A phenylalanine on a helix of Dps, the bacterial non-specific DNA-binding protein, offers its ring to a nanobody, with charged side chains close by.

Target sequence: MTTKNLIGLDKVASEAISVELNKLLANYQVLYMNTRGYHWNIKGEQFFELHVKFEEIYTDLQTKVDELAERILTVGHTPDHSFSRYLEQSEIKEHIQAYRGKECVSGLVEGFSILVKHQRSILEMAGESNDEGTAALMGDYIREQEKLLWMLNAYLH

Starting nanobody: EVQLVESGGGLVQPGGSLRLSCAASGRTDSIYAVGWFRQAPGKGRELVASINTRSGSTYYPDSVEGRFTISRDNAKRMVYLQMNSLRAEDTAVYYCAALSSFYDGPFEIYWGQGTQVTVSS

Structure prediction before any mutation:
């Protein structure tokens, strides 16, 4: 009986996790593009710190996009790889014409809040199926992004 | 903590050149970007150049584009500002500033003490 995948995880559980990882991947892609837009278009007195920080953030998002796609492959499924599919699946919406720091940073707070919430849900699913690899990945992202949210929120006040 | 020390300021005639240096010391591994700012009497600080210390990407405002060049030497923990075709309006105190990564520490700009540049006949 082939109830386990290549890495010894339950096939049904891994399929469910891969569906959620693909939704997460879609959210990452939309947030990545929004953050690139913030980096390109930011204006004002805080240009130096924001222009650089937006670049730092989208660079990190790009790295995590690859990690998510490879985790989906590792649990035996195919990562989505089309813009239209990402736009369908993402809860994060495209954010255009944001030119000022508070607009851009508010968009990031909203986006990362969505990511952290979804990653907590995936972490719980992974724990229930003994998928420690996915759980550890989600835990690392959550820890980093909670700190980032605190710092972004401090900027807004 | 990060300490920044500027050098290379001085008196120069219009059309002349100067090279400013910024030496970084302390916990420099978290620095993600370095910028040069200037402040003329009675005015606020103005960014004139920046560099992402990891990617090498640079930025210049229109007022100095084509005349100023920022560069880095990571091995020496140095950042330079080459200023060419200097004008009277470039007269200011020039400050080096460093920005740390969000992921490695607080959202904080570290400032140097400043170095005076005077462009005068």
């Amino acid at each position: 009986m082939t109830t386990k995948n290549l890495i010894g995880l339950d096939k049904v559980a891994s399929e469910a996790i891969s569906v959620e990882l693909n939704k997460l991947l879609a959210n990452y892609q939309v947030l990545y593009m929004n953050t690139r837009g913030y980096h390109w278009n930011i204006k004002g007195e805080q240009f130096f710190e924001l222009h650089v920080k937006f670049e730092e953030i989208y660079t990190d998002l790009q790295t995590k996009v690859d990690e998510l796609a490879e985790r989906i492959l590792t649990v035996g499924h195919t990562p989505d790889h089309s813009f239209s599919r990402y736009l369908e699946q993402s809860e994060i919406k495209e954010h255009i014409q944001a030119y000022r720091g508070k607009e851009c940073v508010s968009g990031l707070v909203e986006g990362f809040s969505i990511l952290v919430k979804h990653q907590r849900s995936i972490l719980e699913m992974a724990g229930e199926s003994n998928d420690e690899g996915t759980a550890a990945l989600m835990g690392d992202y959550i820890r980093e992004q909670e700190k980032l949210l605190w710092m972004l929120n401090a900027y807004l006040h | 903590e990060v300490q920044l020390v500027e050098s290379g300021g001085g008196l120069v005639q219009p059309g002349g050149s100067l090279r400013l240096s910024c030496a970084a010391s302390g916990r420099t591994d978290s620095i993600y970007a370095v910028g040069w700012f200037r402040q003329a009497p009675g005015k606020g600080r103005e960014l004139v150049a920046s560099i992402n210390t990891r990617s090498g990407s640079t930025y210049y405002p229109d007022s100095v584009e084509g005349r100023f060049t920022i560069s880095r030497d990571n091995a020496k923990r140095m950042v330079y500002l080459q200023m060419n075709s200097l004008r009277a309006e470039d007269t200011a105190v020039y400050y080096c500033a460093a920005l740390s990564s969000f992921y490695d520490g607080p959202f904080e700009i570290y400032w140097g003490q400043g170095t005076q540049v005077t462009v005068s006949s």

The structures here are models, and every effect on binding is a computed judgement of the modelled interface, never a measurement. Numbering runs sequentially along each chain, without an antibody scheme. Replacements are always in the binder, and three-letter names belong to the target unless marked otherwise.

That ring is Phe48. At the outset the binder's framework, CDR2 and CDR3 gather around it, CDR1 rests on Val52, and CDR3 reaches past Lys53 and Glu56 toward Met151.

What happens if CDR3 changes serine 101 to valine and phenylalanine 102 to leucine? The serine hydrogen-bonds to Glu56, while the ring lies against Lys53, Ile57, Leu148 and Met151.

Prediction: The candidate is expected to reduce affinity sharply, and no reliable pose emerges. Losing the hydroxyl, the broad ring or both may be responsible.

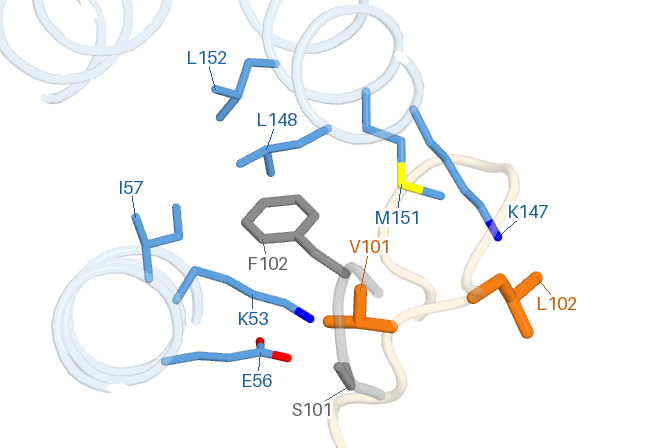
Serine 101 to valine and phenylalanine 102 to leucine, overlaid on the earlier pose near Lys53, Glu56 and Met151, with old side chains gray, new ones orange and target residues blue. In every panel, a dashed line is a polar contact in that particular model; some don't hold up in repeat predictions, and the text doesn't count them.

How about alanine 97 to isoleucine with leucine 99 to tryptophan, also in CDR3? The alanine grazes Phe48, and the leucine nestles against Phe48, Glu49 and Val52.

Prediction: It is far inferior by the score and cannot be placed with confidence. The added bulk probably crowds Phe48.

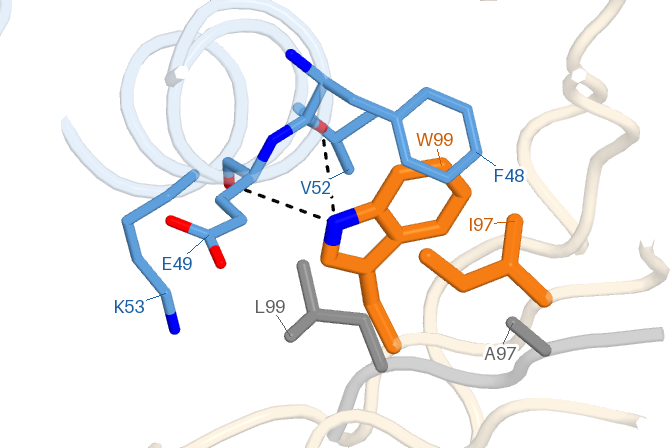
Alanine 97 to isoleucine and leucine 99 to tryptophan near Phe48 and Val52.

What follows from alanine 33 to isoleucine in CDR1 and isoleucine 109 to histidine in CDR3? The alanine rests on Val52, and the isoleucine brushes Phe48 and Glu49.

Prediction: Binding is predicted to be much weaker, with the pose uncertain. Position 33 may lack room for a branched side chain.

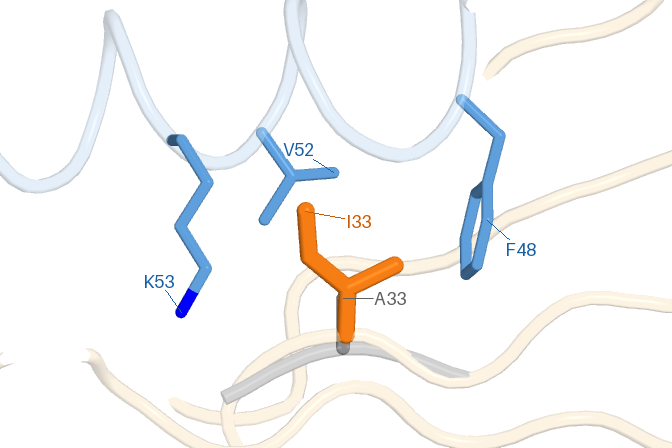
Alanine 33 to isoleucine, overlaid on the earlier pose beside Phe48 and Val52.

And alanine 33 to leucine, beside Val52, with phenylalanine 102 to histidine, against Ile57, Leu148 and Met151?

Prediction: The predicted effect is strongly negative, again without a trustworthy pose. Leucine may crowd the helix, and polar histidine may suit that greasy patch poorly.

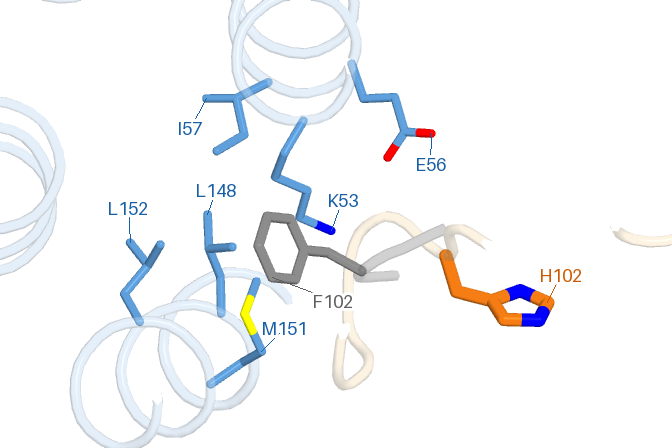
Phenylalanine 102 to histidine near Ile57, Leu148 and Met151.

What of tyrosine 32 to arginine in CDR1 and serine 100 to glutamate in CDR3? The tyrosine leans on Val52 and Glu56, and the serine makes a backbone hydrogen bond with Lys53.

Prediction: The pair is expected to enhance affinity and becomes the working design. Arginine keeps Val52 and forms salt bridges with Glu55 and Glu56, while the glutamate finds no lasting partner. The pose shifts, bringing binder Tyr59 to Lys43 and Gly44. Charge pairing plausibly helps, though neither replacement is tested alone.

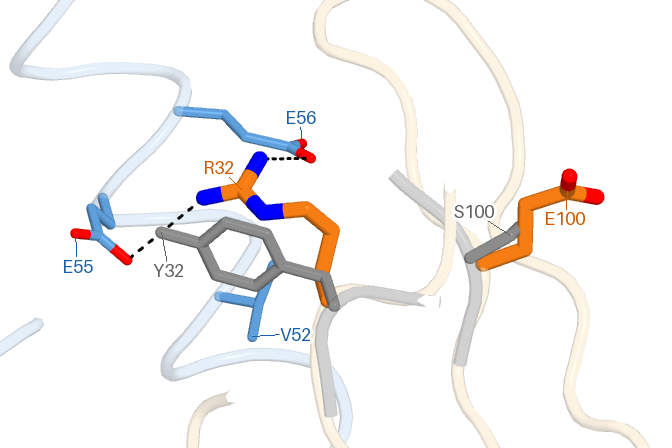
Tyrosine 32 to arginine and serine 100 to glutamate near Val52, Glu55 and Glu56, with the old binder overlaid on the new pose.

How does alanine 97 to isoleucine fare with proline 106 to alanine in CDR3? Position 97 now sits against Phe48, and the proline skims Met151.

Prediction: This candidate is predicted to bind worse. Isoleucine still meets Phe48, and binder Asp104 gains a salt bridge to Lys147, but CDR2 loses packing on Phe47 and Lys43. Extra bulk or a looser loop may unsettle the fit.

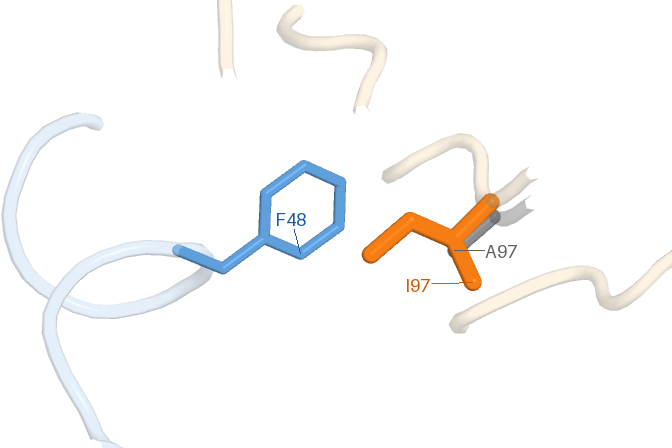
Alanine 97 to isoleucine beside Phe48.

What if the same positions, by Phe48 and Met151, change alanine 97 to tyrosine and proline 106 to methionine?

Prediction: A large drop in affinity is expected, and the model settles on no dependable pose. The same suspects apply: crowding at Phe48 and loss of proline's rigidity.

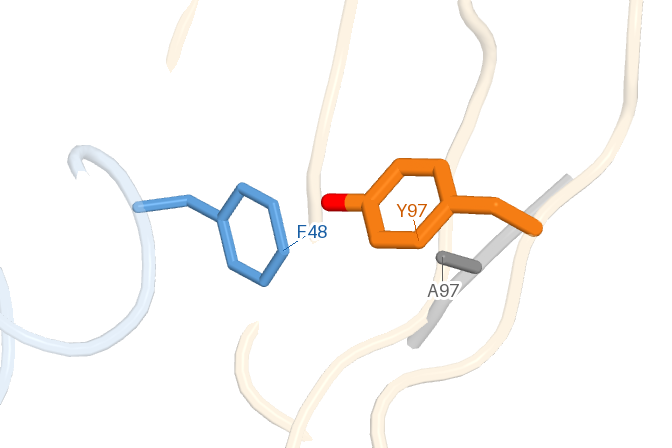
Alanine 97 to tyrosine beside Phe48.

What comes of tyrosine 59 to serine in CDR2 with serine 101 to valine? The tyrosine touches Lys43 and Phe47 and hydrogen-bonds to the Gly44 backbone, while serine 101 bonds to Glu56.

Prediction: It is inferior by the score. Position 59 retains only Phe47, and valine lies against Val52 and Lys53. Both positions give up hydrogen bonds, which the new packing apparently cannot repay.

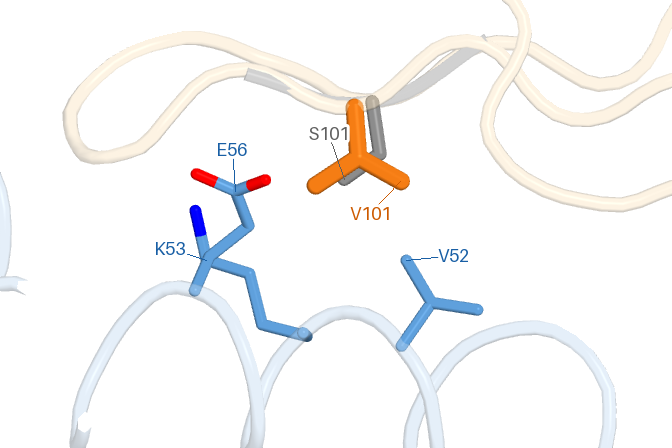
Serine 101 to valine near Val52, Lys53 and Glu56.

Does anything change with tyrosine 103 to serine and aspartate 104 to phenylalanine in CDR3? The tyrosine spans Glu56, Ile57, Asp60 and Leu148, bonding to Asp60 and, through the backbone, Lys53. The aspartate hardly reaches Lys147 and Met151.

Prediction: Predicted binding is essentially unchanged, and the working design stays. Serine nearly leaves the interface, but phenylalanine covers Asp60 and Leu148, so one ring may stand in for the other.

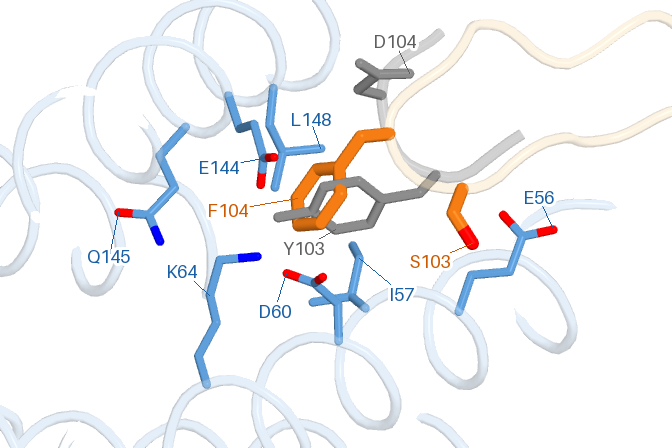
Tyrosine 103 to serine and aspartate 104 to phenylalanine near Asp60 and Leu148.

What about arginine 32 to lysine with tyrosine 103 to leucine? The arginine pairs with Glu55 and Glu56, and the tyrosine stretches from Lys53 to Asp60 and Leu148.

Prediction: The candidate is predicted to bind more tightly, so both replacements carry forward. Lysine keeps Val52 and the Glu56 salt bridge. Leucine packs along Glu56, Ile57 and Asp60, with backbone bonds to Lys53 and now Glu56. The loop may sit closer to the helix, offsetting the contacts given up.

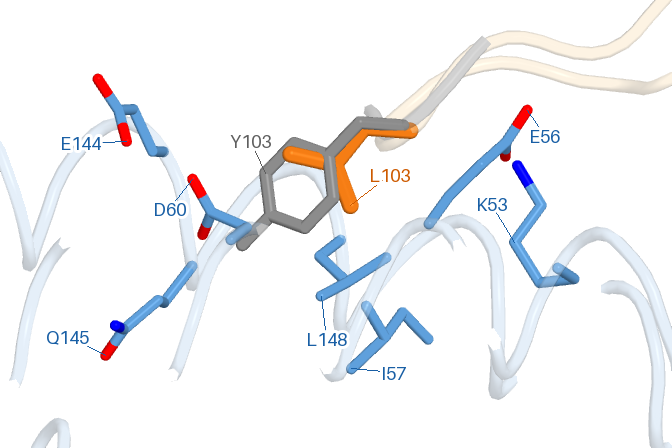
Tyrosine 103 to leucine near Glu56, Ile57 and Asp60.

What results from serine 50 to lysine in CDR2 and leucine 99 to isoleucine? The serine adjoins Phe47 and Phe48, and the leucine covers Phe48, Glu49 and Val52.

Prediction: It is predicted to bind far worse. Isoleucine keeps the same neighbours and lysine bonds to His51, but binder Ala33 and Leu47 lose Phe48, and binder Tyr59 loses Gly44. Lysine's length or isoleucine's branching may disturb the fit around the ring.

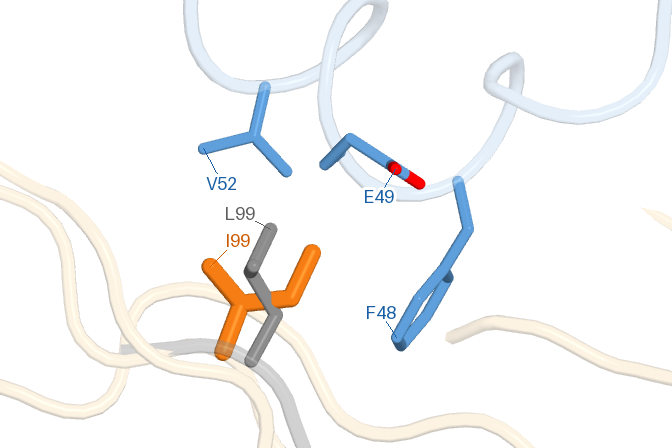
Leucine 99 to isoleucine near Phe48, Glu49 and Val52.

How do alanine 33 to methionine and phenylalanine 107 to histidine compare? The alanine now touches Phe48, and the CDR3 ring rests on Glu49 and Tyr155.

Prediction: The predicted effect is negative. Methionine additionally reaches His51 and Val52, but histidine loses Tyr155 and binder Ser50 leaves Phe47. Lost aromatic packing or crowding at position 33 could explain it.

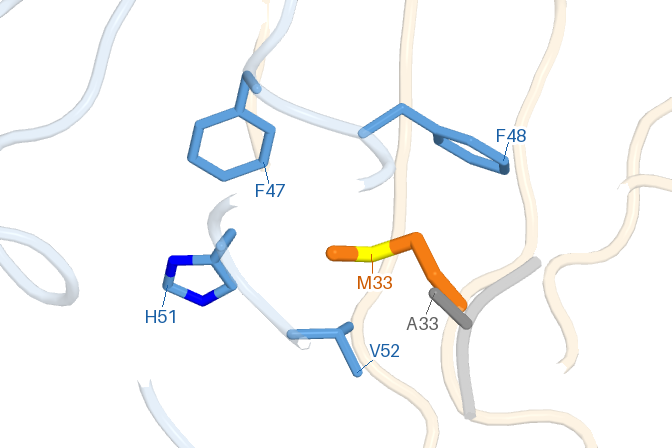
Alanine 33 to methionine near Phe48, His51 and Val52.

And leucine 103 to isoleucine with isoleucine 109 to proline? The leucine lines Glu56, Ile57 and Asp60, and the isoleucine meets Phe48.

Prediction: The design is predicted to bind much more weakly. Position 103 keeps only its backbone bond to Lys53, and proline scarcely reaches Phe48. Both residues restrict the backbone and may reshape CDR3.

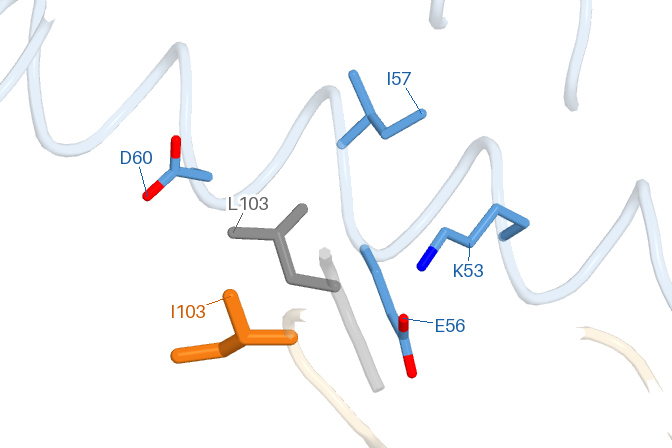
Leucine 103 to isoleucine near Lys53, Glu56, Ile57 and Asp60.

What should we expect of tyrosine 59 to glutamate and serine 101 to arginine? The tyrosine holds Gly44 and Phe47, and the serine bonds to Lys53 and Glu56.

Prediction: Affinity is expected to fall steeply, and no convincing pose remains. Glutamate cannot mimic ring packing, and arginine may be too large for the serine's niche.

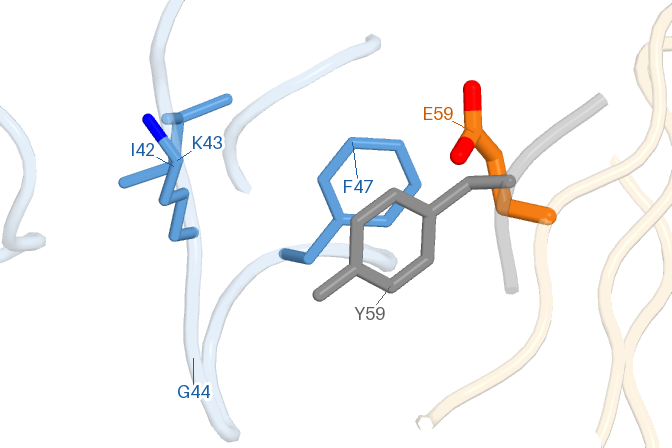
Tyrosine 59 to glutamate near Lys43, Gly44 and Phe47.

What about aspartate 104 to methionine and glycine 105 to glutamate in CDR3? The aspartate rests on Lys147, and the glycine makes a backbone bond to Lys53.

Prediction: The pair is superior by the score and joins the working design. Methionine lies along Glu144, Lys147 and Leu148, adding a backbone bond to Lys147, while glutamate preserves the Lys53 bond. Wider coverage of this helix is a likely contributor.

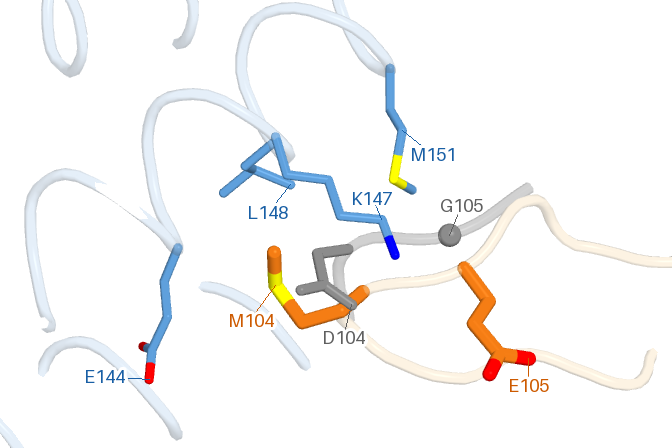
Aspartate 104 to methionine and glycine 105 to glutamate near Glu144, Lys147 and Leu148.

What happens with leucine 99 to tyrosine, against Phe48, Glu49 and Val52, and glutamate 105 to leucine, whose backbone bonds to Lys53?

Prediction: The predicted effect is heavily negative. Tyrosine keeps those neighbours, but position 105 loses its bond, and binder Lys32 and Leu103 lose their polar links to Glu56. The larger ring may displace the loops.

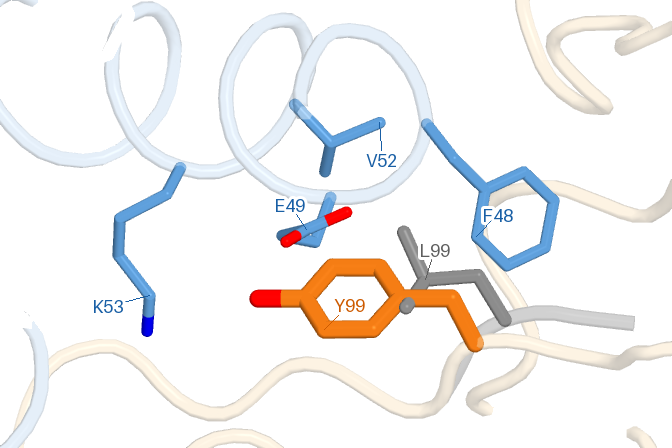
Leucine 99 to tyrosine near Phe48, Val52 and Lys53.

How does leucine 99 to arginine fare with serine 101 to glycine? The leucine sits over Phe48, Glu49 and Val52, and the serine links Lys53 and Glu56.

Prediction: The candidate is expected to reduce affinity greatly. Arginine forms a salt bridge with Glu56 as binder Lys32 loses its own, and comes close to positive Lys53. Glycine drops the serine's bonds. Repulsion and lost anchoring probably outweigh the new pairing.

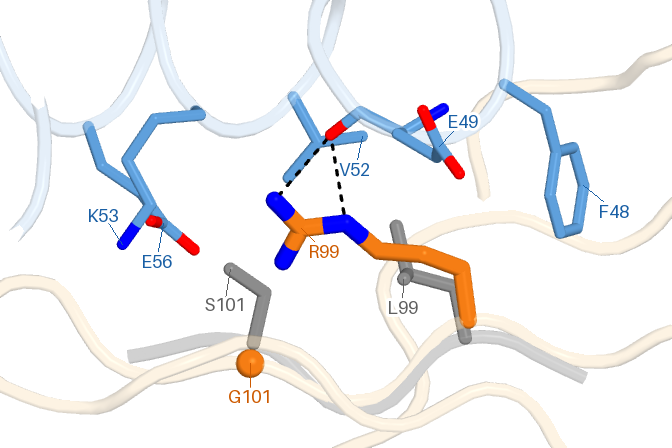
Leucine 99 to arginine and serine 101 to glycine near Lys53 and Glu56.

What of tyrosine 59 to threonine with leucine 99 to valine? The tyrosine touches Lys43, Gly44 and Phe47, and the leucine Phe48, Glu49 and Val52.

Prediction: Binding is predicted to be far weaker. Threonine retains only Phe47, valine lets go of Glu49, and binder Ala33 loses Phe48. Both side chains seem too short.

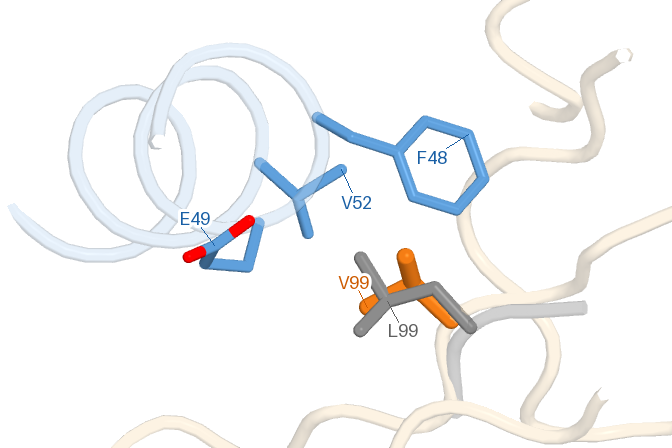
Leucine 99 to valine near Phe48, Glu49 and Val52.

The best design carries binder Lys32, Glu100, Leu103, Met104 and Glu105. It is predicted to bind far better than the starting nanobody, with a confidently modelled interface.

Final sequence: EVQLVESGGGLVQPGGSLRLSCAASGRTDSIKAVGWFRQAPGKGRELVASINTRSGSTYYPDSVEGRFTISRDNAKRMVYLQMNSLRAEDTAVYYCAALESFLMEPFEIYWGQGTQVTVSS

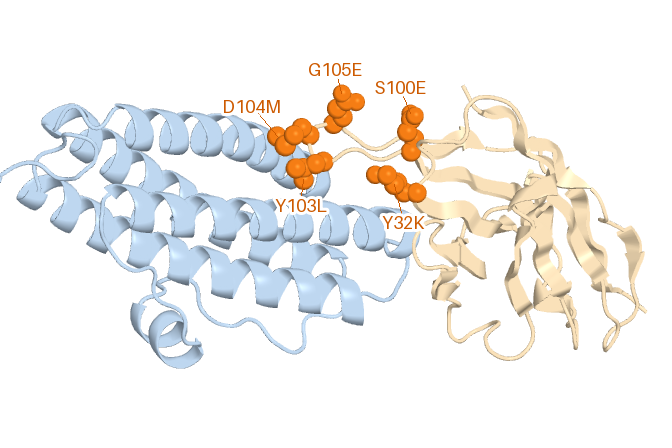
The final complex, with the target pale blue, the binder pale orange and the changed side chains as orange spheres.

So what does Dps want? Since replacements came in pairs, each preference is an inference. Around Phe47, Phe48 and Val52, the predictions favor a snug, uncharged surface: binder Phe37, Leu47, Leu99 and Ile109, with small residues at 33, 50 and 97. They favor binder Tyr59 reaching Gly44, a positive residue at 32 facing Glu56, and binder Ser101 bonding to Lys53 and Glu56. Further along CDR3, they favor phenylalanines at 102 and 107, proline at 106, leucine at 103 and methionine at 104, with backbone bonds to Lys53 preserved. They disfavor added bulk or charge beside Phe48, reshaping the leucine at 99, and giving up the hydrogen bonds at 59 and 101.